Designing an antibody Fv against a DUF7344 domain-containing protein

A glycine, the one residue with no side chain, sits in a helix at the site that this antibody addresses on a DUF7344 domain-containing protein from Halobacteriales. All structures and outcomes here are computed predictions, plausible but untested by experiment.

Target sequence: MAEGGRGNESPREESLSTDEILEILSNYQRRGVIKHLRDAPGQVHSIDEIINYIKELEQKRYGESPGEDHLLSVLVHVHGPKLEDGGLVDYDIPNREIHYYPNAKVERLLTKIEATVEEFEEE

Starting Fv: VH: QVQLQESGPGLVKPSQTLSLTCTVSGYASVSPGAWNWIRQHPGKGLEWIGYIRPGDRTNYNPSLKSRVTISRDTSKNQFSLKLSSVTAADTAVYYCARDKLTGMYWGQGTLVTVSS VL: DVVMTQSPLSLPVTLGQPASISCRSSQSLAYSPSLNLLEWFQQRPGQSPRLLIYGGSYRASGVPDRFSGSGSGTDFTLKISRVEAEDVGVYYCYQTKKEPRTFGQGTKLEIK

Here is the predicted structure of the unmutated complex.
């Protein structure tokens, strides 16, 4: 289905099952990270920028946020590995960078989930 | 379970190019992440050779940089090492290894002997 | 280059006793207060290295809880609370903060 260009940097694109995509998208922080990466310009992003974005999500959702070191720990041990195994990101931790590799199916499903979840929260 | 398996000639003549391939199997893909080559000389410690990342971004140990090429073939789920102009000093066990956020995971290793 | 220095280089231990291996880096490996870019590997005789500890102190999946890592910045310690016969081998520390990535010299653990 991919026509070329950037689609071939994520070889899991055609092999990711629906269950794998749903697992990637099953957590609001992971959805937020992917949304930020999708919407921000460029492929390369700072890890600090991502941590700050998650902190803002926590503050908006709960009125408070865990400390940055805790959020980094959760990224490294929980969210990061799931995004990494899905072929969506490459982490260059020493340079404090996250490199985003879009997956069309993941982004399409994310858009639908976001619209539906937003409706639930307004009800 | 992800497995890494090195393959290539076990014997290489001096001045030739050492060429090894790491085949990745299981549910992992070679495209994301950093993929390393590391060697261990007989009875000695470990030496990092270099890695390749997505976008074919490479980084090589300066001690070997002019002789090293690391590449990948995503269609075969493989990445490779070429080390040119080898001498007996390049005799070692060669390992491929995958970086994850949760640490580095090693292949089984393959001995390469450089001898006339 | 970041120089990684292990001590001791040879560590004979009686079965059931604790063991402790030190690794010192020539530069700080701290990425954050709780995350240091340091890993520990075990290489049993005739085998490839196996990950024990990542991030300075986090035990890898499947590693027994008698193994623990501690320290920060430039000083790190691997501890084995009760040495078993299967723990014989060489232990390496490894830093990923700066290229070239570098290993300690190794610590050979032997049963007395």
């Amino acid at each position: 289905m991919a026509e070329g260009g950037r689609g071939n940097e994520s070889p899991r694109e055609e092999s990711l099952s629906t269950d794998e995509i749903l697992e990637i998208l099953s957590n609001y922080q992971r959805r937020g990270v992917i949304k930020h990466l999708r919407d921000a310009p460029g492929q390369v992003h700072s890890i600090d920028e991502i941590i700050n974005y998650i902190k803002e999500l926590e503050q908006k959702r709960y009125g408070e946020s865990p400390g940055e070191d805790h959020l980094l720990s959760v990224l490294v041990h929980v969210h990061g590995p799931k995004l990494e195994d899905g072929g969506l990101v490459d982490y260059d931790i020493p340079n404090r960078e996250i490199h985003y590799y879009p997956n069309a199916k993941v982004e399409r499903l994310l858009t639908k989930i976001e619209a539906t979840v937003e409706e639930f929260e307004e009800e | 379970q992800v497995q890494l398996q090195e393959s290539g000639p076990g014997l290489v003549k001096p001045s030739q190019t050492l060429s090894l391939t790491c085949t990745v199997s299981g549910y992992a893909s070679v495209s994301p992440g950093a993929w390393n080559w590391i060697r261990q000389h007989p009875g000695k410690g470990l030496e990092w050779i270099g890695y390749i990342r997505p976008g074919d971004r490479t980084n090589y140990n300066p001690s070997l940089k002019s002789r090293v090429t690391i590449s990948r073939d995503t269609s075969k789920n493989q990445f490779s090492l070429k080390l040119s102009s080898v001498t007996a000093a390049d005799t070692a066990v060669y390992y491929c290894a995958r970086d994850k956020l949760t640490g580095m995971y090693w292949g089984q290793g393959t001995l390469v002997t450089v001898s006339s | 280059d970041v120089v990684m220095t292990q001590s001791p280089l040879s560590l004979p231990v009686t079965l059931g006793q604790p063991a402790s291996i030190s690794c010192r880096s020539s530069q700080s490996l701290a990425y954050s207060p709780s995350l240091n870019l340091l890993e520990w590997f075990q290489q049993r005789p005739g085998q490839s290295p196996r990950l024990l500890i990542y991030g300075g102190s986090y035990r890898a999946s499947g590693v027994p809880d008698r193994f623990s890592g501690s320290g920060s910045g430039t000083d790190f310690t691997l501890k084995i609370s009760r040495v078993e016969a299967e723990d014989v081998g060489v232990y390496y520390c490894y830093q990923t903060k700066k290229e070239p990535r570098t290993f300690g010299q190794g610590t050979k653990l032997e049963i007395k």

HC and LC mark the antibody's heavy and light chains, and residues with neither label belong to the target. Numbering is sequential along each chain. Each step modifies the incumbent, the best design so far, and only an improvement replaces it.

1. Is the variant with HC Y27->D and LC S34->D a poorer binder than the incumbent? Yes, it is predicted to be poorer. In CDR-H1, HC 27 loses its backbone hydrogen bond to R12. In CDR-L1, a carboxylate near D69 replaces hydrogen bonds to it, and neighbouring LC S32 also lets go of D69. Repulsion is a plausible cause, though the two changes are not separated.

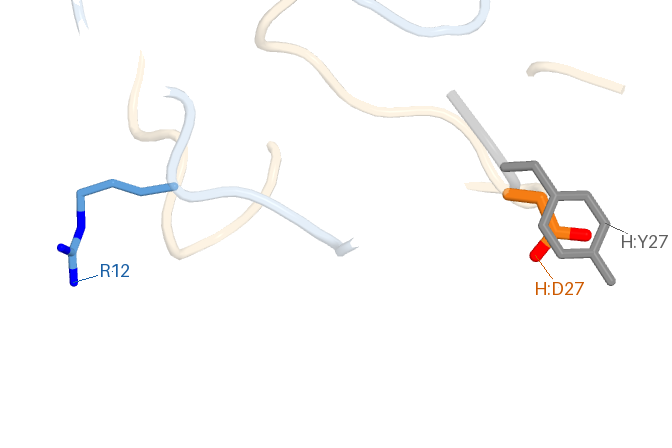
HC Y27->D near R12, with the old side chain gray, the new one orange and target residues blue. These views use one predicted model apiece and draw its polar contacts as dashes; the text goes by what most predictions agree on, which may be fewer bonds.

2. Is HC G33->N with LC Y31->F neutral for binding? Yes, predicted binding is about the same. HC N33 adds a hydrogen bond to E84, while heavy-chain bonds to E9 and R12 disappear. LC F31 keeps the tyrosine's contacts with L72, I93 and R96 and reaches I47, suggesting that the ring matters more than its hydroxyl.

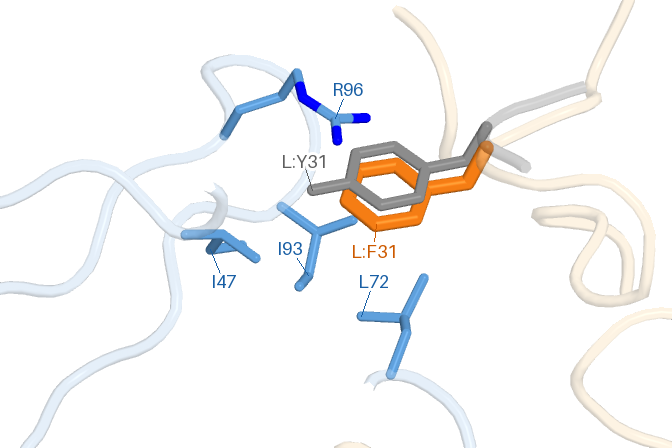
LC Y31->F with I47, L72, I93 and R96.

3. Does HC K100->G make a weaker or stronger partner? Weaker, the prediction suggests. This CDR-H3 lysine only grazes E84 and D85, and glycine retains just the faint E84 contact. Heavy-chain bonds to E9 also go. Removing a positive charge beside two acids, or loosening the loop, may explain the loss.

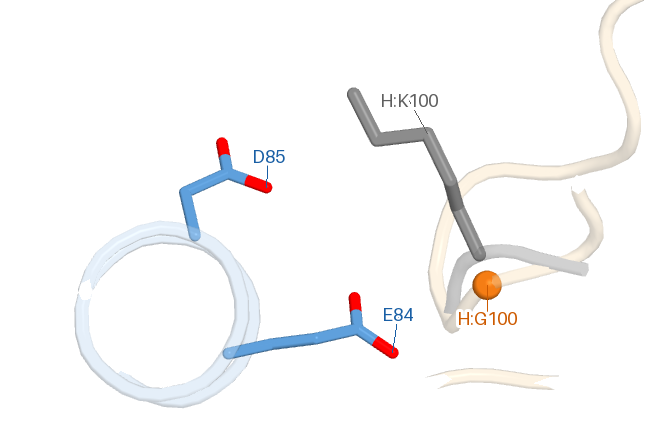
HC K100->G beside E84 and D85.

4. Is HC S29->E with LC Y54->H worth pursuing? Not for binding, which is predicted to stay level. HC 29 shifts its contact from R12 to P11. At framework position LC 54, the smaller histidine gives up the tyrosine's hydrogen bond and close contact with H77, which therefore seem dispensable in this pairing.

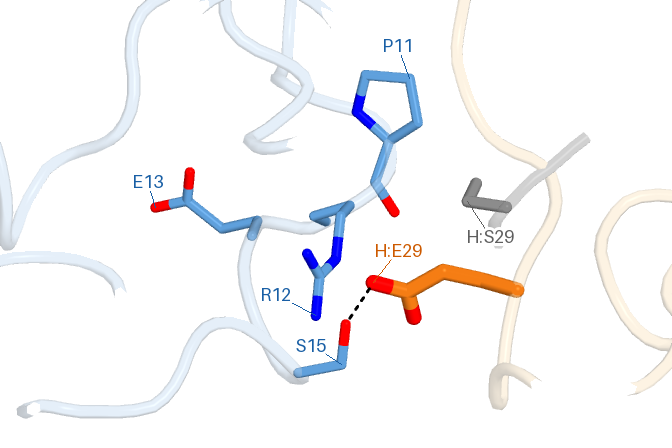
HC S29->E near P11, R12, E13 and S15.

5. What do HC R57->T and LC L37->M do to binding? They are predicted to impair it. In CDR-H2, the short, uncharged threonine loses the arginine's salt bridge to D90 and hydrogen bond to H99. LC M37 rests against I93 and P94 as leucine does. The lost arginine is the likelier culprit, but the changes come together and the whole pose shifts.

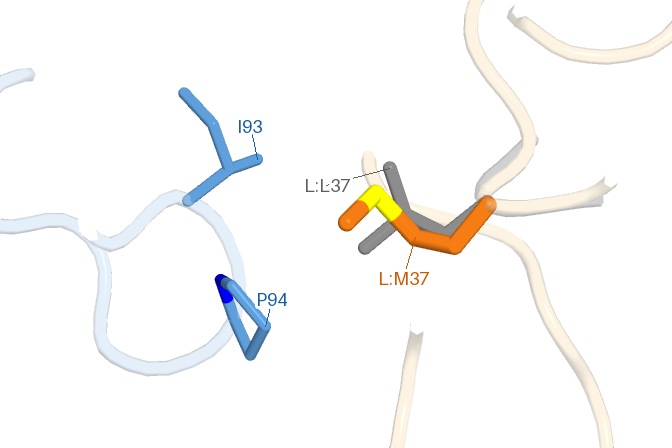
LC L37->M against I93 and P94.

6. Is the LC T96->Y variant a poorer binder? No, it is predicted to be better and becomes the incumbent. Both residues at this CDR-L3 position only brush P94, and heavy-chain bonds to E9 are lost. The contacts do not explain the gain.

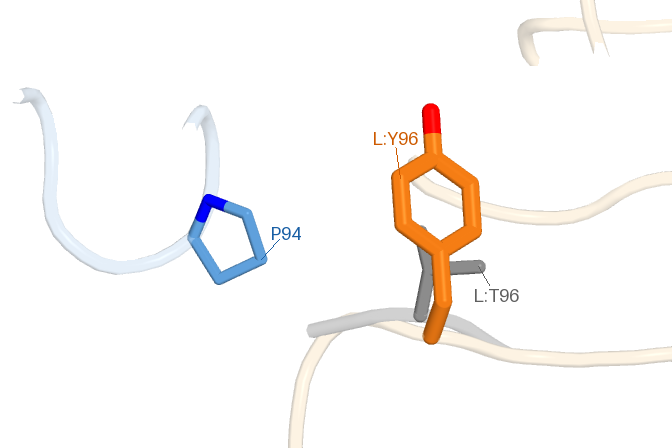
LC T96->Y near P94.

7. Is LC S34->T a neutral change? Yes, it is neutral in the prediction. Threonine drops the serine's hydrogen bond to D69, while HC R57 picks one up to H99. That this loss is tolerated suggests that any harm from aspartate here in step 1 comes from its charge.

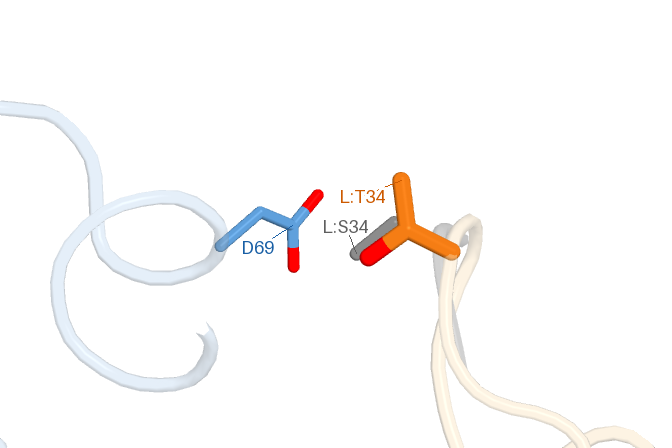
LC S34->T near D69.

8. Do HC G55->W and HC L101->I make a weaker or stronger partner? Stronger, as modelled, and both are carried forward. In CDR-H2, tryptophan covers Q43, V44 and H99, where glycine has no steady contact. In CDR-H3, isoleucine keeps leucine's backbone hydrogen bond to E84 and its contacts with G80, P81, Y91 and I93, and adds packing against V76 and E84. The extra buried surface may outweigh the loss of HC R53's salt bridge to D90 and of HC P54's contacts, but neither change can be credited alone.

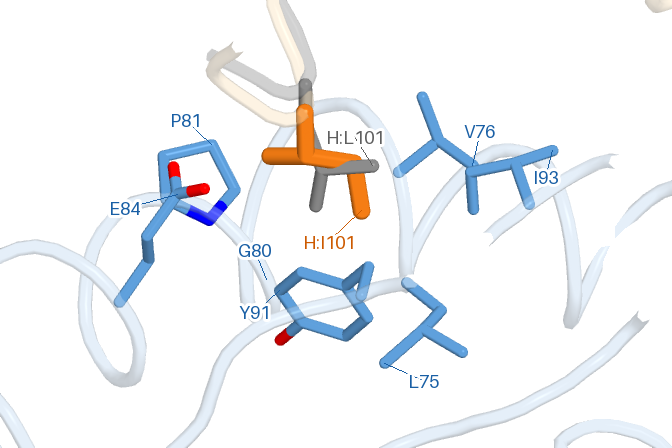
HC L101->I among L75, V76, G80, P81, E84, Y91 and I93.

9. Is HC P32->M worth pursuing? Yes, predicted binding improves, and this is the new incumbent. The CDR-H1 proline touches P11, D90 and Y101, and methionine extends that reach to G87 and V89. Its long, flexible, nonpolar side chain probably follows this surface more closely. HC Y27 also gains a hydrogen bond to D85.

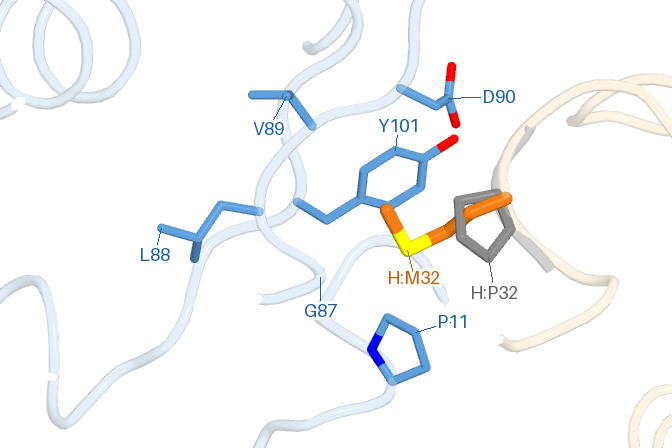
HC P32->M among P11, G87, L88, V89, D90 and Y101.

10. What does LC Y96->V do to binding? It lowers predicted binding. In this incumbent the tyrosine lies against P94, which valine hardly reaches. Aromatic rings pair well with proline, and this may be why tyrosine outdoes both threonine and valine.

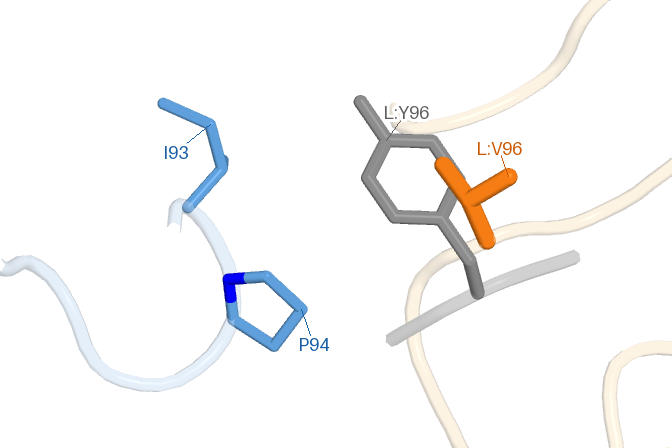
LC Y96->V near I93 and P94.

11. Is the LC Y58->I variant a poorer binder? No, it is predicted to be equivalent. Isoleucine in CDR-L2 loses most of the tyrosine's contact with H77, and LC Y54 stops packing there too. As in step 4, H77 seems to contribute little.

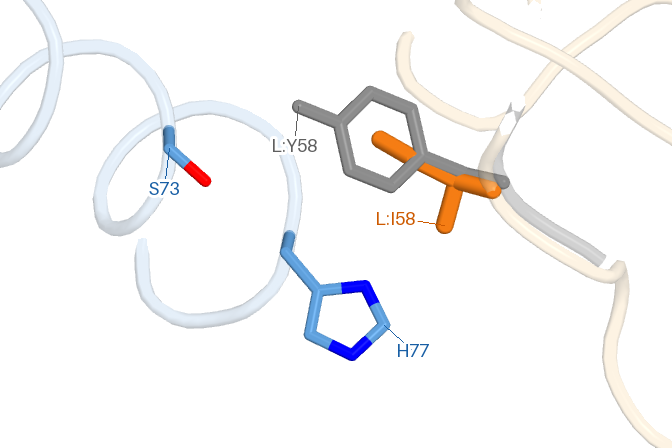
LC Y58->I near S73 and H77.

12. Is HC I101->R a neutral change? No, it is predicted to be severely detrimental. Arginine still touches V76, G80 and P81 and hydrogen-bonds to the V76 backbone, but it abandons Y91, I93 and E84, backbone bond included. HC Y27 also loses R12 and D85. A long, charged side chain probably cannot settle into the largely nonpolar hollow that accepts leucine and isoleucine.

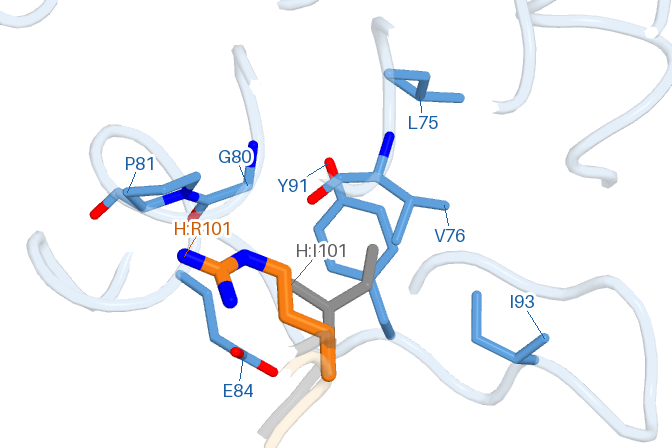
HC I101->R among L75, V76, G80, P81, E84, Y91 and I93.

13. Does HC Y27->F make a weaker or stronger partner? Apparently neither, by prediction. Phenylalanine stays against R12 and meets S15 but leaves D85, so the tyrosine's hydrogen bond to that acid looks optional.

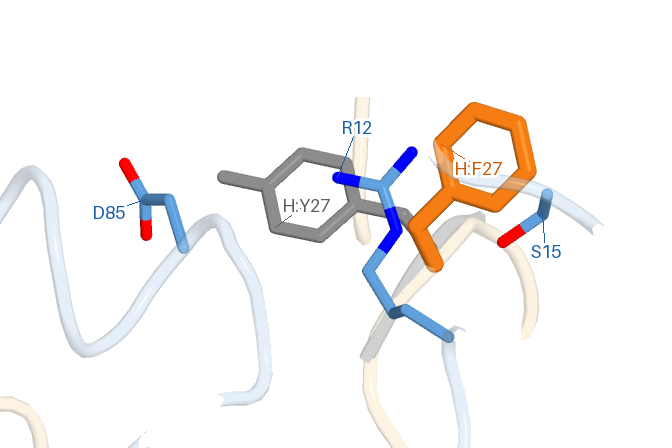
HC Y27->F with R12, S15 and D85.

14. Is HC T102->I worth pursuing? Not for binding, which is computed to be essentially unchanged. This CDR-H3 threonine skims V76 and P81, whereas isoleucine sits against P81, and LC Y31 gains a hydrogen bond to the I93 backbone. The added contacts bring no evident benefit.

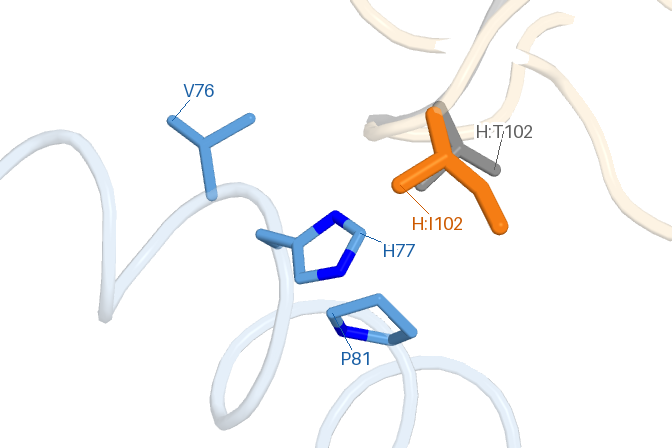
HC T102->I near V76, H77 and P81.

15. What do HC Y27->E and HC M32->Y do to binding? Together they are expected to weaken it. HC E27 forms a salt bridge with R12, but loses D85 and approaches the like-charged E20. HC Y32 keeps P11, G87 and Y101 while losing V89 and D90. Either change could be responsible, and HC R53's regained salt bridge to D90 does not compensate.

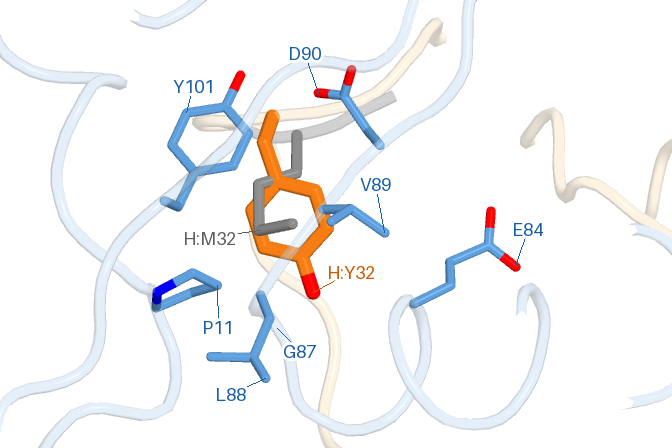
HC M32->Y with P11, E84, G87, L88, V89, D90 and Y101.

16. Is the variant with HC M32->Y alone a poorer binder? Yes, it is predicted to be poorer. Tyrosine keeps methionine's contacts except V89, and HC W55 loses Q43. The rigid ring probably fits less well, and it could account for the drop in step 15 without the glutamate.

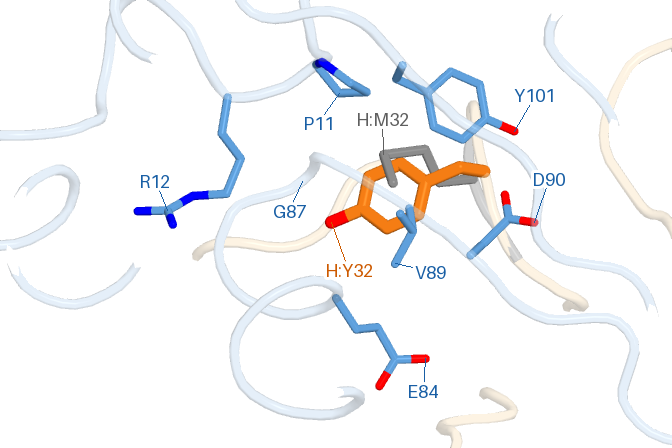
HC M32->Y with P11, R12, E84, G87, V89, D90 and Y101.

17. Is HC M32->N neutral for binding? No, it is detrimental in the prediction. The shorter, polar asparagine retains only Y101, giving up P11, G87, V89 and D90. Of the residues tried here, only methionine engages V89, which suggests that both reach and flexibility count.

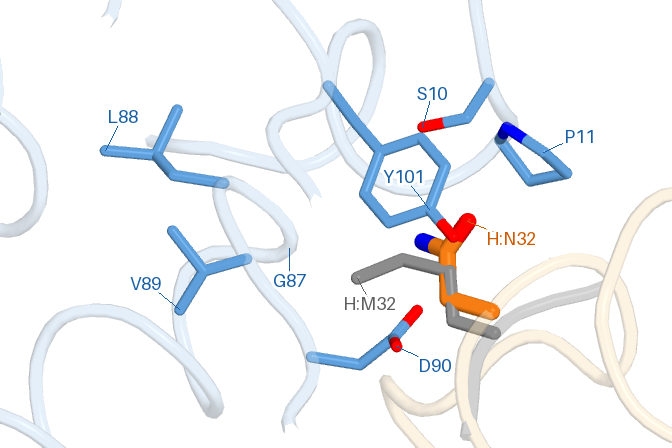
HC M32->N near S10, P11, G87, L88, V89, D90 and Y101.

The best design overall is the incumbent from step 9, carrying HC P32->M, HC G55->W, HC L101->I and LC T96->Y. It is predicted to bind far better than the starting Fv, and its interface is modelled with confidence.

Final Fv: VH: QVQLQESGPGLVKPSQTLSLTCTVSGYASVSMGAWNWIRQHPGKGLEWIGYIRPWDRTNYNPSLKSRVTISRDTSKNQFSLKLSSVTAADTAVYYCARDKITGMYWGQGTLVTVSS VL: DVVMTQSPLSLPVTLGQPASISCRSSQSLAYSPSLNLLEWFQQRPGQSPRLLIYGGSYRASGVPDRFSGSGSGTDFTLKISRVEAEDVGVYYCYQYKKEPRTFGQGTKLEIK

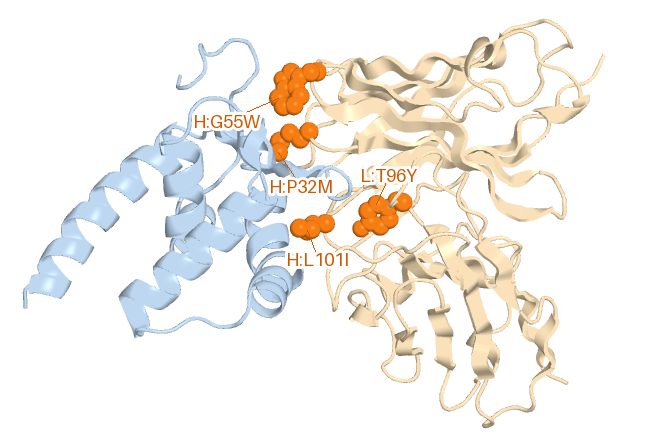
The final complex, with the target pale blue, the binder pale orange and the side chains that differ from the start as orange spheres.

For this target, the predictions favor well-fitted nonpolar and aromatic side chains. HC 101 suits a branched aliphatic residue in the hollow formed by V76, G80, P81, Y91 and I93, with its backbone bonded to E84. HC 32 suits methionine reaching G87 and V89, and LC 96 suits tyrosine beside P94. Tryptophan at HC 55, over Q43, V44 and H99, is favored together with HC I101. A ring at LC 31 covers L72, I93 and R96.

The predictions also favor keeping HC K100 and, less certainly, HC R57, which form salt bridges with D85 and E97 in the final design. Contacts with H77 and the hydroxyl of HC Y27 appear expendable. Above all, the predictions argue against arginine at HC 101. They also disfavor tyrosine or asparagine at HC 32, glycine at HC 100, small side chains at LC 96 and, tentatively, an acid facing D69.